User: The target is a Cro/Cl family transcriptional regulator from Neisseria gonorrhoeae.

Target sequence: MDYVTVAAAWAREKLGGNLNKIQVITARGDSMEPTIENGDVMFVDTAVEAFDGDGLYLLWYIDGLKAKRLQSTVGGGLMIISDNSSYRTETVRGEDLNAVRIIGRIRGAWRLSQF

Starting nanobody, numbered sequentially: QVKLQESGGGLVQPGGSLRLSCASSVPISRILSMGWYRQAPGKQRELVAGILSRRRNPYADSVKGRFTISRDDAKNTVFLQMNSLTTEDTAVYYCNADLDWEVGGPNYWGQGTQVTVSS

The two are predicted to dock like this:
Amino acid sequence: MDYVTVAAAWAREKLGGNLNKIQVITARGDSMEPTIENGDVMFVDTAVEAFDGDGLYLLWYIDGLKAKRLQSTVGGGLMIISDNSSYRTETVRGEDLNAVRIIGRIRGAWRLSQF
Amino acid sequence: QVKLQESGGGLVQPGGSLRLSCASSVPISRILSMGWYRQAPGKQRELVAGILSRRRNPYADSVKGRFTISRDDAKNTVFLQMNSLTTEDTAVYYCNADLDWEVGGPNYWGQGTQVTVSS
Repeated sequence: MDYVTVAAAWAREKLGGNLNKIQVITARGDSMEPTIENGDVMFVDTAVEAFDGDGLYLLWYIDGLKAKRLQSTVGGGLMIISDNSSYRTETVRGEDLNAVRIIGRIRGAWRLSQF
Repeated sequence: QVKLQESGGGLVQPGGSLRLSCASSVPISRILSMGWYRQAPGKQRELVAGILSRRRNPYADSVKGRFTISRDDAKNTVFLQMNSLTTEDTAVYYCNADLDWEVGGPNYWGQGTQVTVSS
């Protein structure tokens, strides 16, 4: 199921104005813990196709899709950050920026606690 | 178990065309994303073209306007149409998929198909 039904006013406030471009995707793994945990449901704004400020992004990597934090550097590069500090931060610059494709900006996530 | 099988590679002259296929053992409706990757000898693997759901198809800058990714749900297959090929396009092409609307878990790779562009 790649759709959820929510109140329009809530969705506009939390996810921005272009709800037609929001893609719902479940996060797996631990690389973005504690910010995004395994099983969290992410709301991805796919209208964002390029870096538009520091934040959380869905990226197309050399080995598939990844959720990462991106942060610009003074020299025009990008830091690719896993919020789990057990993972290595990478910095890409110049032509290496083409090795990473931004798919969308992660606007928020739902966490379902199971009892 | 999920299996992806590439086909359609081969030898082609510069300026020619090939159509690659990636057939899936599971319904393509389960595919969140499909990426076509390539790896030339001595080079790192790179994303060539991707399809996310039905809405977004990123392409490498080097292939824009020449390559087109598409899906055919009835055939359970994702295609890569490659036109105006040059020797720089010579590589093994792999398909990769993320399923069940999930990112960050295991994904799936085909075994690859060779594309050779030469006179």

Expert: All structures and binding outcomes here are predictions, with no experimental measurements behind them.

User: Does E102D improve complementarity with the target?

Expert: No, predicted binding worsens. Glu102, in the binder's CDR3, lies against target Thr26 and Arg28 and forms a salt bridge with the arginine. Asp keeps these contacts, but binder Trp101 loses touch with target Asp2. The shorter side chain may strain the loop to reach the same partner. The starting design remains the current lead.

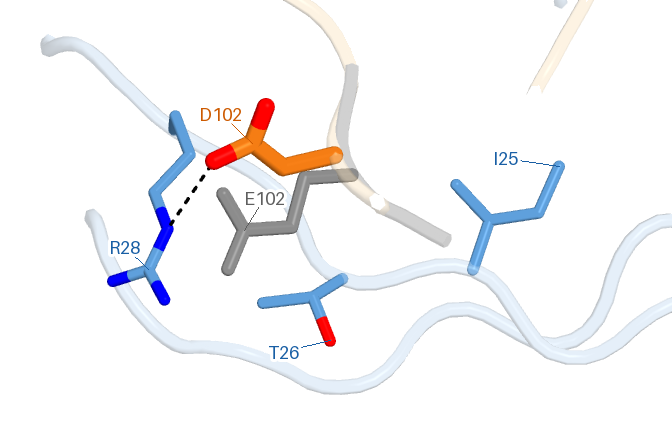
E102D beside target Ile25, Thr26 and Arg28, with the old side chain gray, the new one orange and target residues blue. Dashes in these pictures mark polar contacts in a single prediction; the text counts only contacts that most of the models share.

User: Will R56K let the binder engage the target more strongly?

Expert: No, about as strongly, by prediction. In CDR2, Arg56 rests against target Glu49 and hydrogen-bonds to the backbone of target Ile102. Lys gives up that bond but forms a salt bridge with Glu49, which looks like an even trade. Arg56 stays.

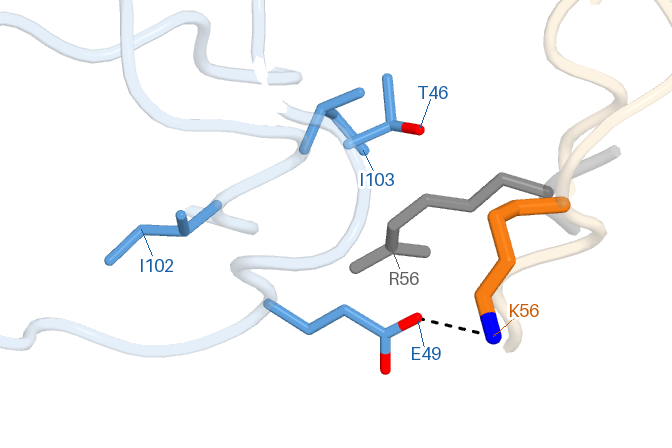
R56K with target Thr46, Glu49, Ile102 and Ile103.

User: Does L52V/S53F weaken or strengthen the grip?

Expert: It strengthens the predicted grip. In CDR2, Val52 keeps leucine's contact with target Ile103 and adds target Trp60. Ser53 only grazes target Gln23, whereas Phe53 spreads across Gln23, Ile25, Thr46, Leu58 and Ile103. Binder Asp98 also gains a hydrogen bond to the backbone of target Leu65, while binder Pro58 leaves Ile103.

Covering a largely hydrophobic patch with an aromatic ring plausibly helps, though neither edit is tested alone. Both carry forward in the current lead.

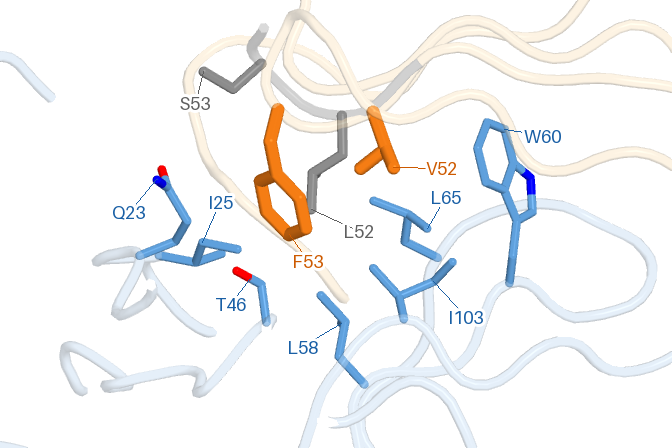
L52V/S53F among target Gln23, Ile25, Thr46, Leu58, Trp60, Leu65 and Ile103.

User: On this background, does the E102D variant hold on more tightly?

Expert: Seemingly not; its modelled grip loosens. Asp102 keeps the salt bridge to target Arg28 but no longer touches target Thr26, despite new contacts from its CDR3 neighbours. With the same outcome on both backgrounds, glutamate's extra reach appears to matter as well as its charge.

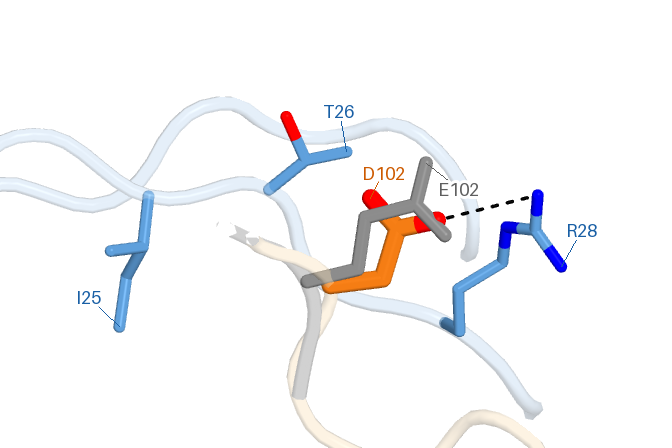
E102D with target Ile25, Thr26 and Arg28.

User: Would P58W/V103D strengthen how the binder grips the target?

Expert: No, the predicted grip is far weaker. In CDR2, position 58 moves from target Trp60 to target Arg101 and Ile103. In CDR3, Val103 nestles against target Ile25, Leu58, Leu65 and Lys66, with backbone hydrogen bonds to Thr26 and Arg28.

Asp103 loses that packing and the Thr26 bond, keeping the Arg28 bond and adding one to target Ser31. Binder Trp101 also loses its backbone bond to Thr26. A charge probably suits this greasy site poorly, though the bulky Trp58 may share the blame.

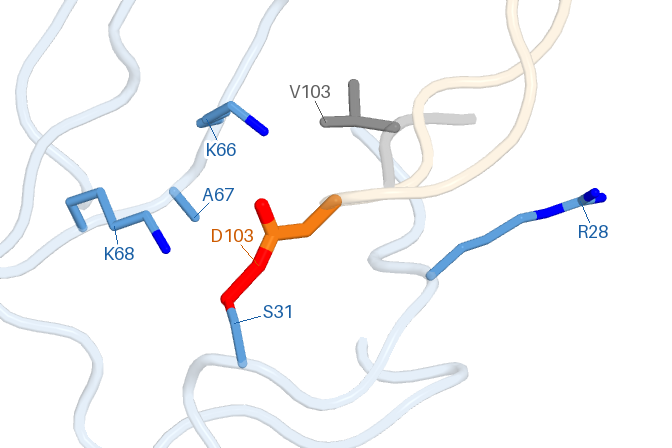
V103D near target Arg28, Ser31, Lys66, Ala67 and Lys68, with the old binder laid onto the new pose.

User: Does G104Q improve the fit at the interface?

Expert: No, computed binding is much worse. Gly104 in CDR3 only brushes target Arg28, Gly29 and Leu65. Gln touches target Lys66 and hydrogen-bonds to Ser31 and the Ala67 backbone. These gains don't explain the drop; perhaps the loop needs a backbone shape that glycine adopts more easily.

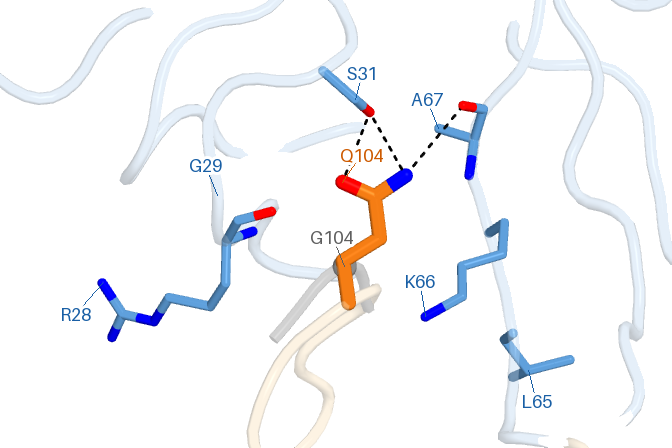
G104Q with target Arg28, Gly29, Ser31, Leu65, Lys66 and Ala67.

User: Will G105R make the binder engage more strongly?

Expert: No, less strongly in the prediction. Gly105, also in CDR3, scarcely meets target Arg28. Arg105 lies against it, bringing positive charges together, and repulsion likely outweighs the added contact.

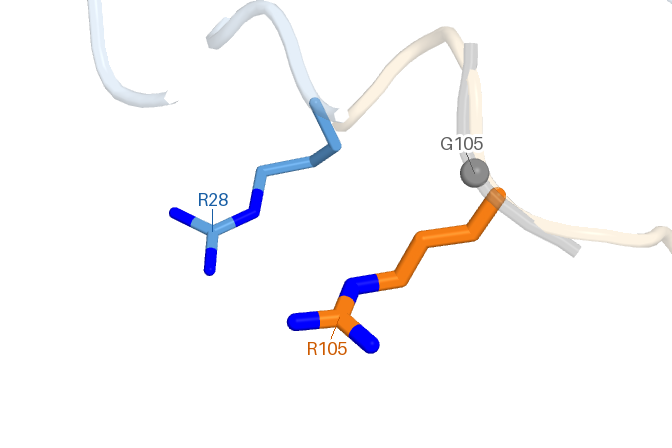
G105R beside target Arg28.

User: Does V103N weaken or strengthen the hold?

Expert: It greatly weakens the predicted hold. Valine sits against target Ile25, Leu58 and Leu65, but with Asn the binder has no reliable placement, so new contacts can't be read. Asn is uncharged and similar in size, which suggests that this site needs a hydrophobic side chain.

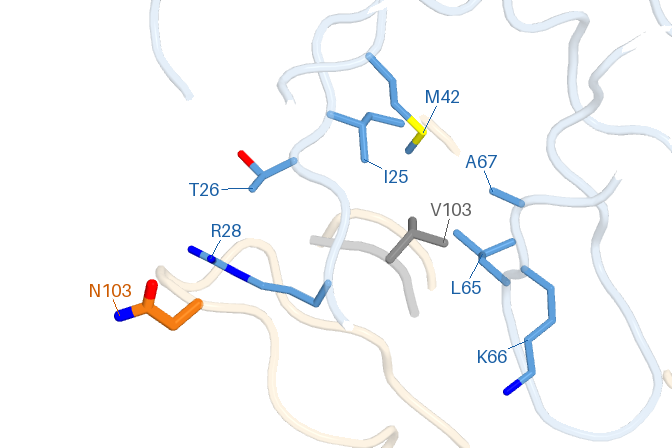
V103N laid onto the earlier design's pose, among target Ile25, Thr26, Arg28, Met42, Leu65, Lys66 and Ala67.

User: Does the G50A/N96R variant hold on more tightly?

Expert: Seemingly not; the computed grip loosens. In CDR2, Ala50 presses on target Trp60, which glycine only skims. In CDR3, Arg96 goes beyond asparagine's faint contact with target Gly64, lying against it and Asp63 and bonding to the Asp63 backbone.

Meanwhile, binder Arg56 and Asp98 lose hydrogen bonds to the backbone of target Ile103 and Leu65, respectively. The added bulk may shift the binder, but either edit could be responsible.

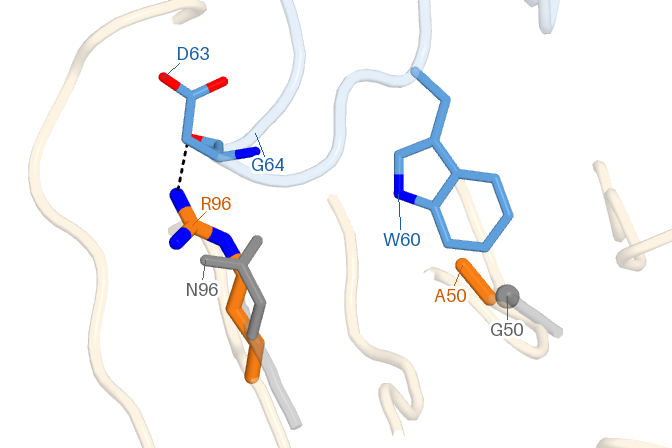
G50A/N96R with target Trp60, Asp63 and Gly64.

User: Would R56Y strengthen the grip?

Expert: No, predicted binding stays roughly where it was. In the current lead, Arg56 has a salt bridge to target Glu49 and bonds to the backbone of target Ile102 and Ile103. Tyr exchanges these for packing and a hydrogen bond with target Thr46. A positive charge therefore seems optional here, provided other contacts replace it. Arg56 is kept.

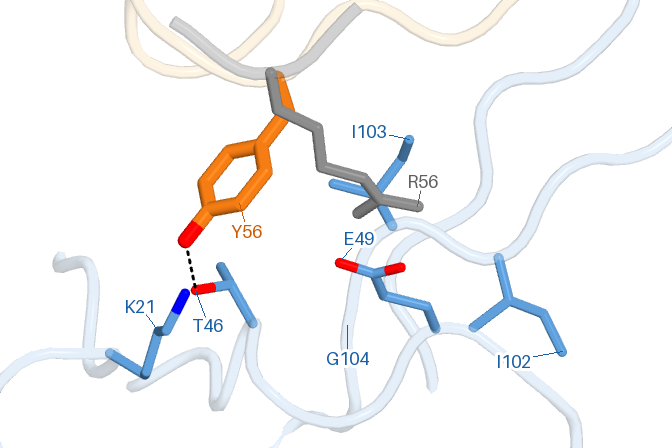
R56Y with target Lys21, Thr46, Glu49, Ile102, Ile103 and Gly104.

User: Does L32I improve complementarity?

Expert: No, modelled binding worsens. In CDR1, both Leu32 and Ile32 touch target Ile25 and Leu65, so the contacts offer no clear reason. Isoleucine branches closer to the backbone and may fit less comfortably.

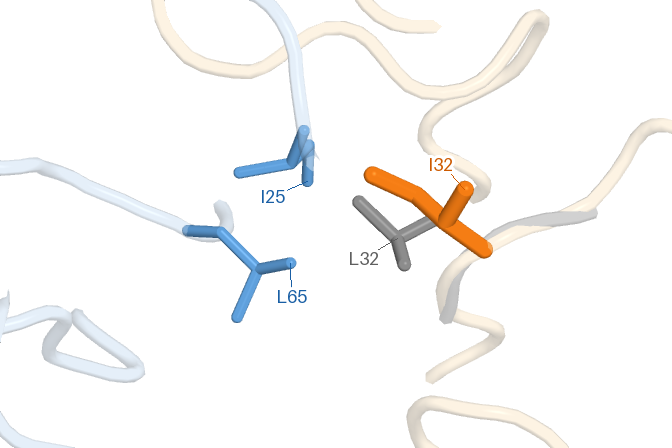
L32I against target Ile25 and Leu65.

User: Will P58V let the binder engage more strongly?

Expert: Yes, more strongly, according to the prediction. Pro58 and Val58 both rest on target Trp60, so no new partner accounts for the gain. Valine may sit better on the ring, or relax the CDR2 backbone that proline constrains. The current lead now carries L52V/S53F/P58V.

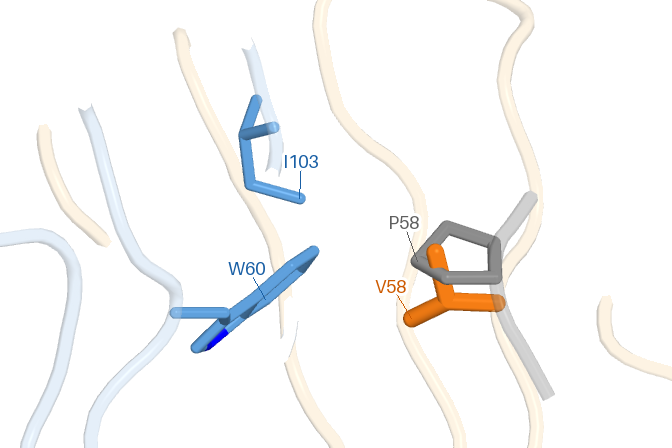
P58V with target Trp60 and Ile103.

User: Does R56Q/W101M weaken or strengthen the grip?

Expert: It weakens the computed grip. Binder Arg56 now forms a salt bridge with target Glu49 and bonds to the backbone of target Thr46 and Ile103, whereas Gln hardly reaches Thr46. In CDR3, Met101 preserves tryptophan's backbone bond to target Thr26. The visible loss is at position 56, though a cost from replacing Trp101 can't be excluded.

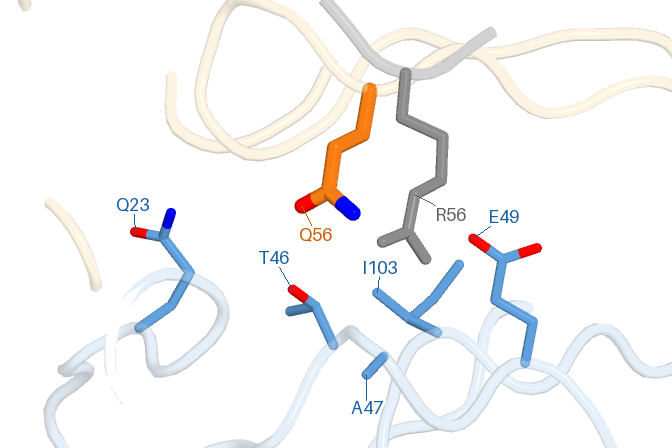
R56Q near target Gln23, Thr46, Ala47, Glu49 and Ile103.

User: Does the G50P variant hold the target more tightly?

Expert: Seemingly not; its predicted grip loosens sharply. Pro50 makes fuller contact with target Trp60 than glycine does, but binder Tyr37 leaves target Ile62, and binder Arg56 loses its salt bridge to target Glu49. Proline is rigid and lacks a backbone NH, so it may distort the strand leading into CDR2.

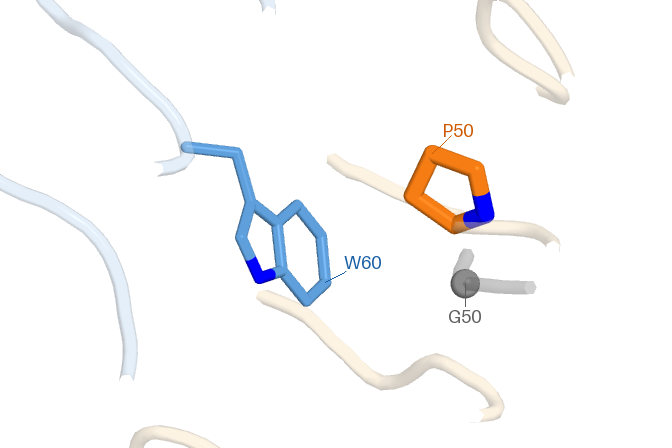
G50P beside target Trp60.

User: Would R54N/N96I strengthen binding?

Expert: No, predicted binding weakens. In CDR2, Arg54 touches target Met1, while Asn finds no steady partner. Ile96 leans on target Asp63, which asparagine only grazes, and binder Asp61 gains a salt bridge to target Arg101. Losing the Met1 contact or placing a hydrocarbon beside an acid could each be costly; this design can't separate them.

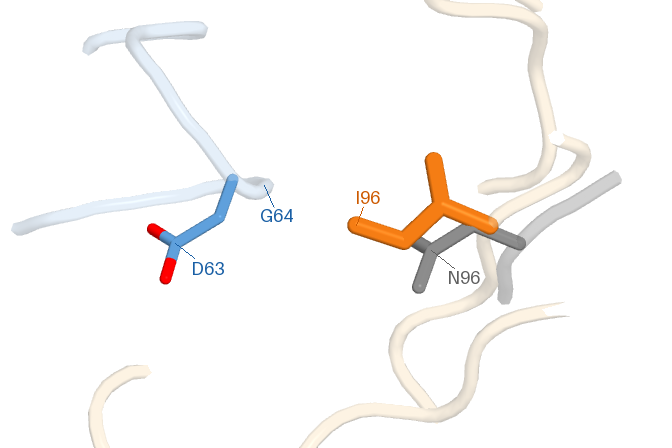
N96I with target Asp63 and Gly64.

User: Does S33Q/E102Y improve the fit?

Expert: No, computed binding worsens. In CDR1, Gln33 touches target Trp60 and Leu65 just as serine does. Tyr102 still lies against target Thr26 and Arg28 but cannot form glutamate's salt bridge, and binder Asp98 stops packing against Leu65. The missing charge pair is a plausible cause, although the larger Gln33 may contribute.

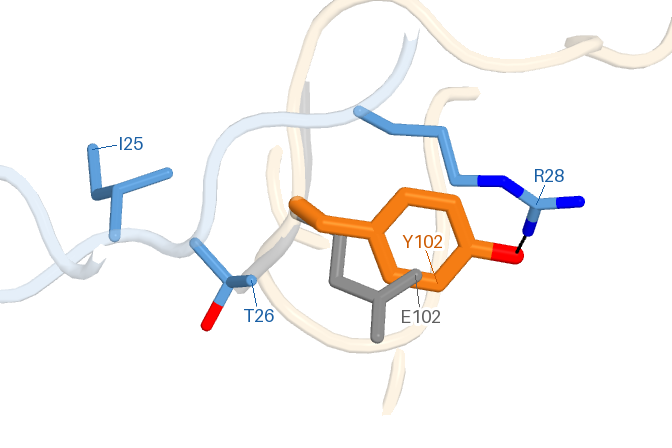
E102Y with target Ile25, Thr26 and Arg28.

User: Will V52S let the binder engage more strongly?

Expert: No, far less strongly by prediction. Binder Val52 spans target Trp60 and Ile103, and with Ser no dependable binding arrangement emerges. Leu and Val both support an interface, so a small polar group probably leaves this hydrophobic surface poorly covered.

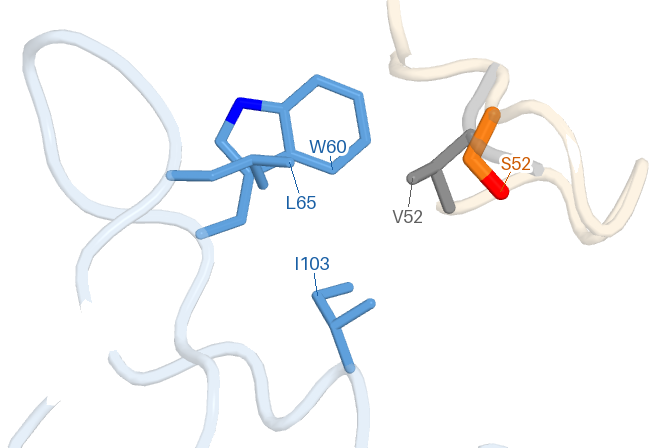
V52S laid onto the earlier design's pose, near target Trp60, Leu65 and Ile103.

User: Does R56A/N96Y weaken or strengthen the hold?

Expert: It weakens the modelled hold. Ala56 drops arginine's contacts with target Thr46, Glu49 and Ile103. Tyr96 reaches further than asparagine, lying on target Trp60 and Gly64 and bonding to the Leu65 backbone. Those gains may not cover the loss at position 56, or Tyr96 may itself be unhelpful.

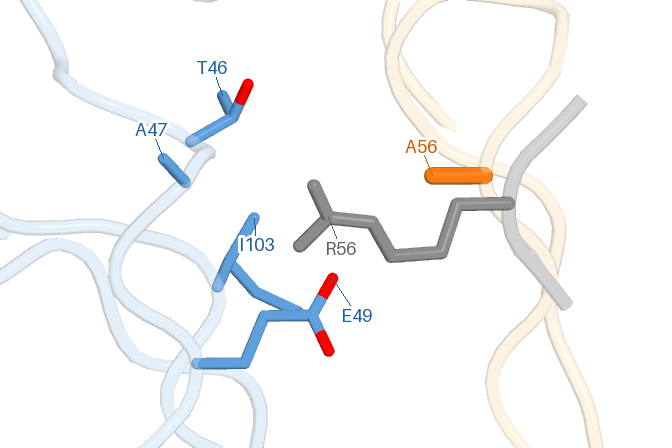
R56A with target Thr46, Ala47, Glu49 and Ile103.

User: Does the G50E/N107D variant hold on more tightly?

Expert: Seemingly not; the predicted grip is far looser, and the binder's position becomes uncertain. In the current lead, binder Gly50 sits close to target Trp60, and Asn107 in CDR3 bonds to the backbone of target Asp63. Glu50 could crowd a charge against the ring, while Asp107 loses the side-chain hydrogen-bond donor and could repel Asp63. Either might be responsible.

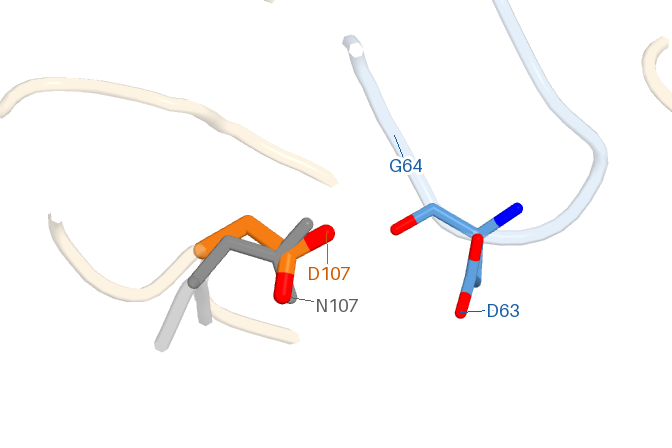
N107D laid onto the earlier design's pose, beside target Asp63 and Gly64.

User: Which design is best overall?

Expert: The L52V/S53F/P58V design is predicted to bind far better than the start, with moderate confidence in its interface.

Final sequence: QVKLQESGGGLVQPGGSLRLSCASSVPISRILSMGWYRQAPGKQRELVAGIVFRRRNVYADSVKGRFTISRDDAKNTVFLQMNSLTTEDTAVYYCNADLDWEVGGPNYWGQGTQVTVSS

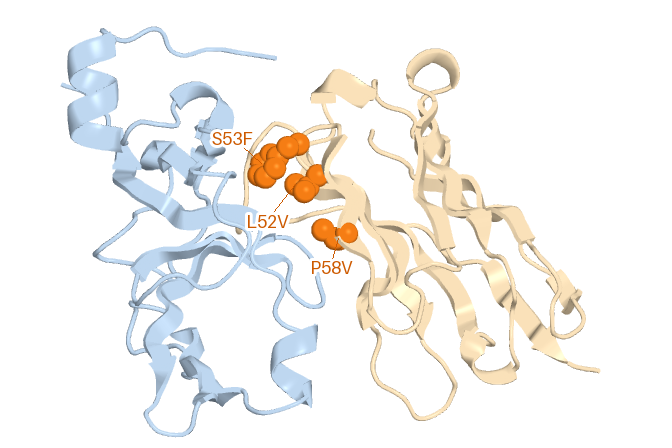
The final complex, with the target pale blue, the binder pale orange and side chains that differ from the start as orange spheres.

User: What does this target want from a binder?

Expert: The predictions favor hydrophobic cover for the target's Ile25, Leu58, Trp60, Leu65 and Ile103. The binder supplies this through compact valines at 52, 58 and 103, aromatic Phe53 and Leu32. Its Trp101 and Val103 also make backbone hydrogen bonds along target Thr26 and Arg28.

Around that core, they favor binder Glu102, long enough to pair with target Arg28 while touching Thr26. Binder position 56 seems to need reach toward target Thr46 or Glu49, with Lys and Tyr each about matching Arg. Binder Tyr37, Asp98 and Asn107 add hydrogen bonds along the target stretch from Trp60 to Leu65, though none is changed alone.

The predictions disfavor polar side chains at binder positions 52 and 103, a positive charge beside target Arg28, and the replacements tried for binder Gly50, Gly104 and Gly105, even where they add contacts.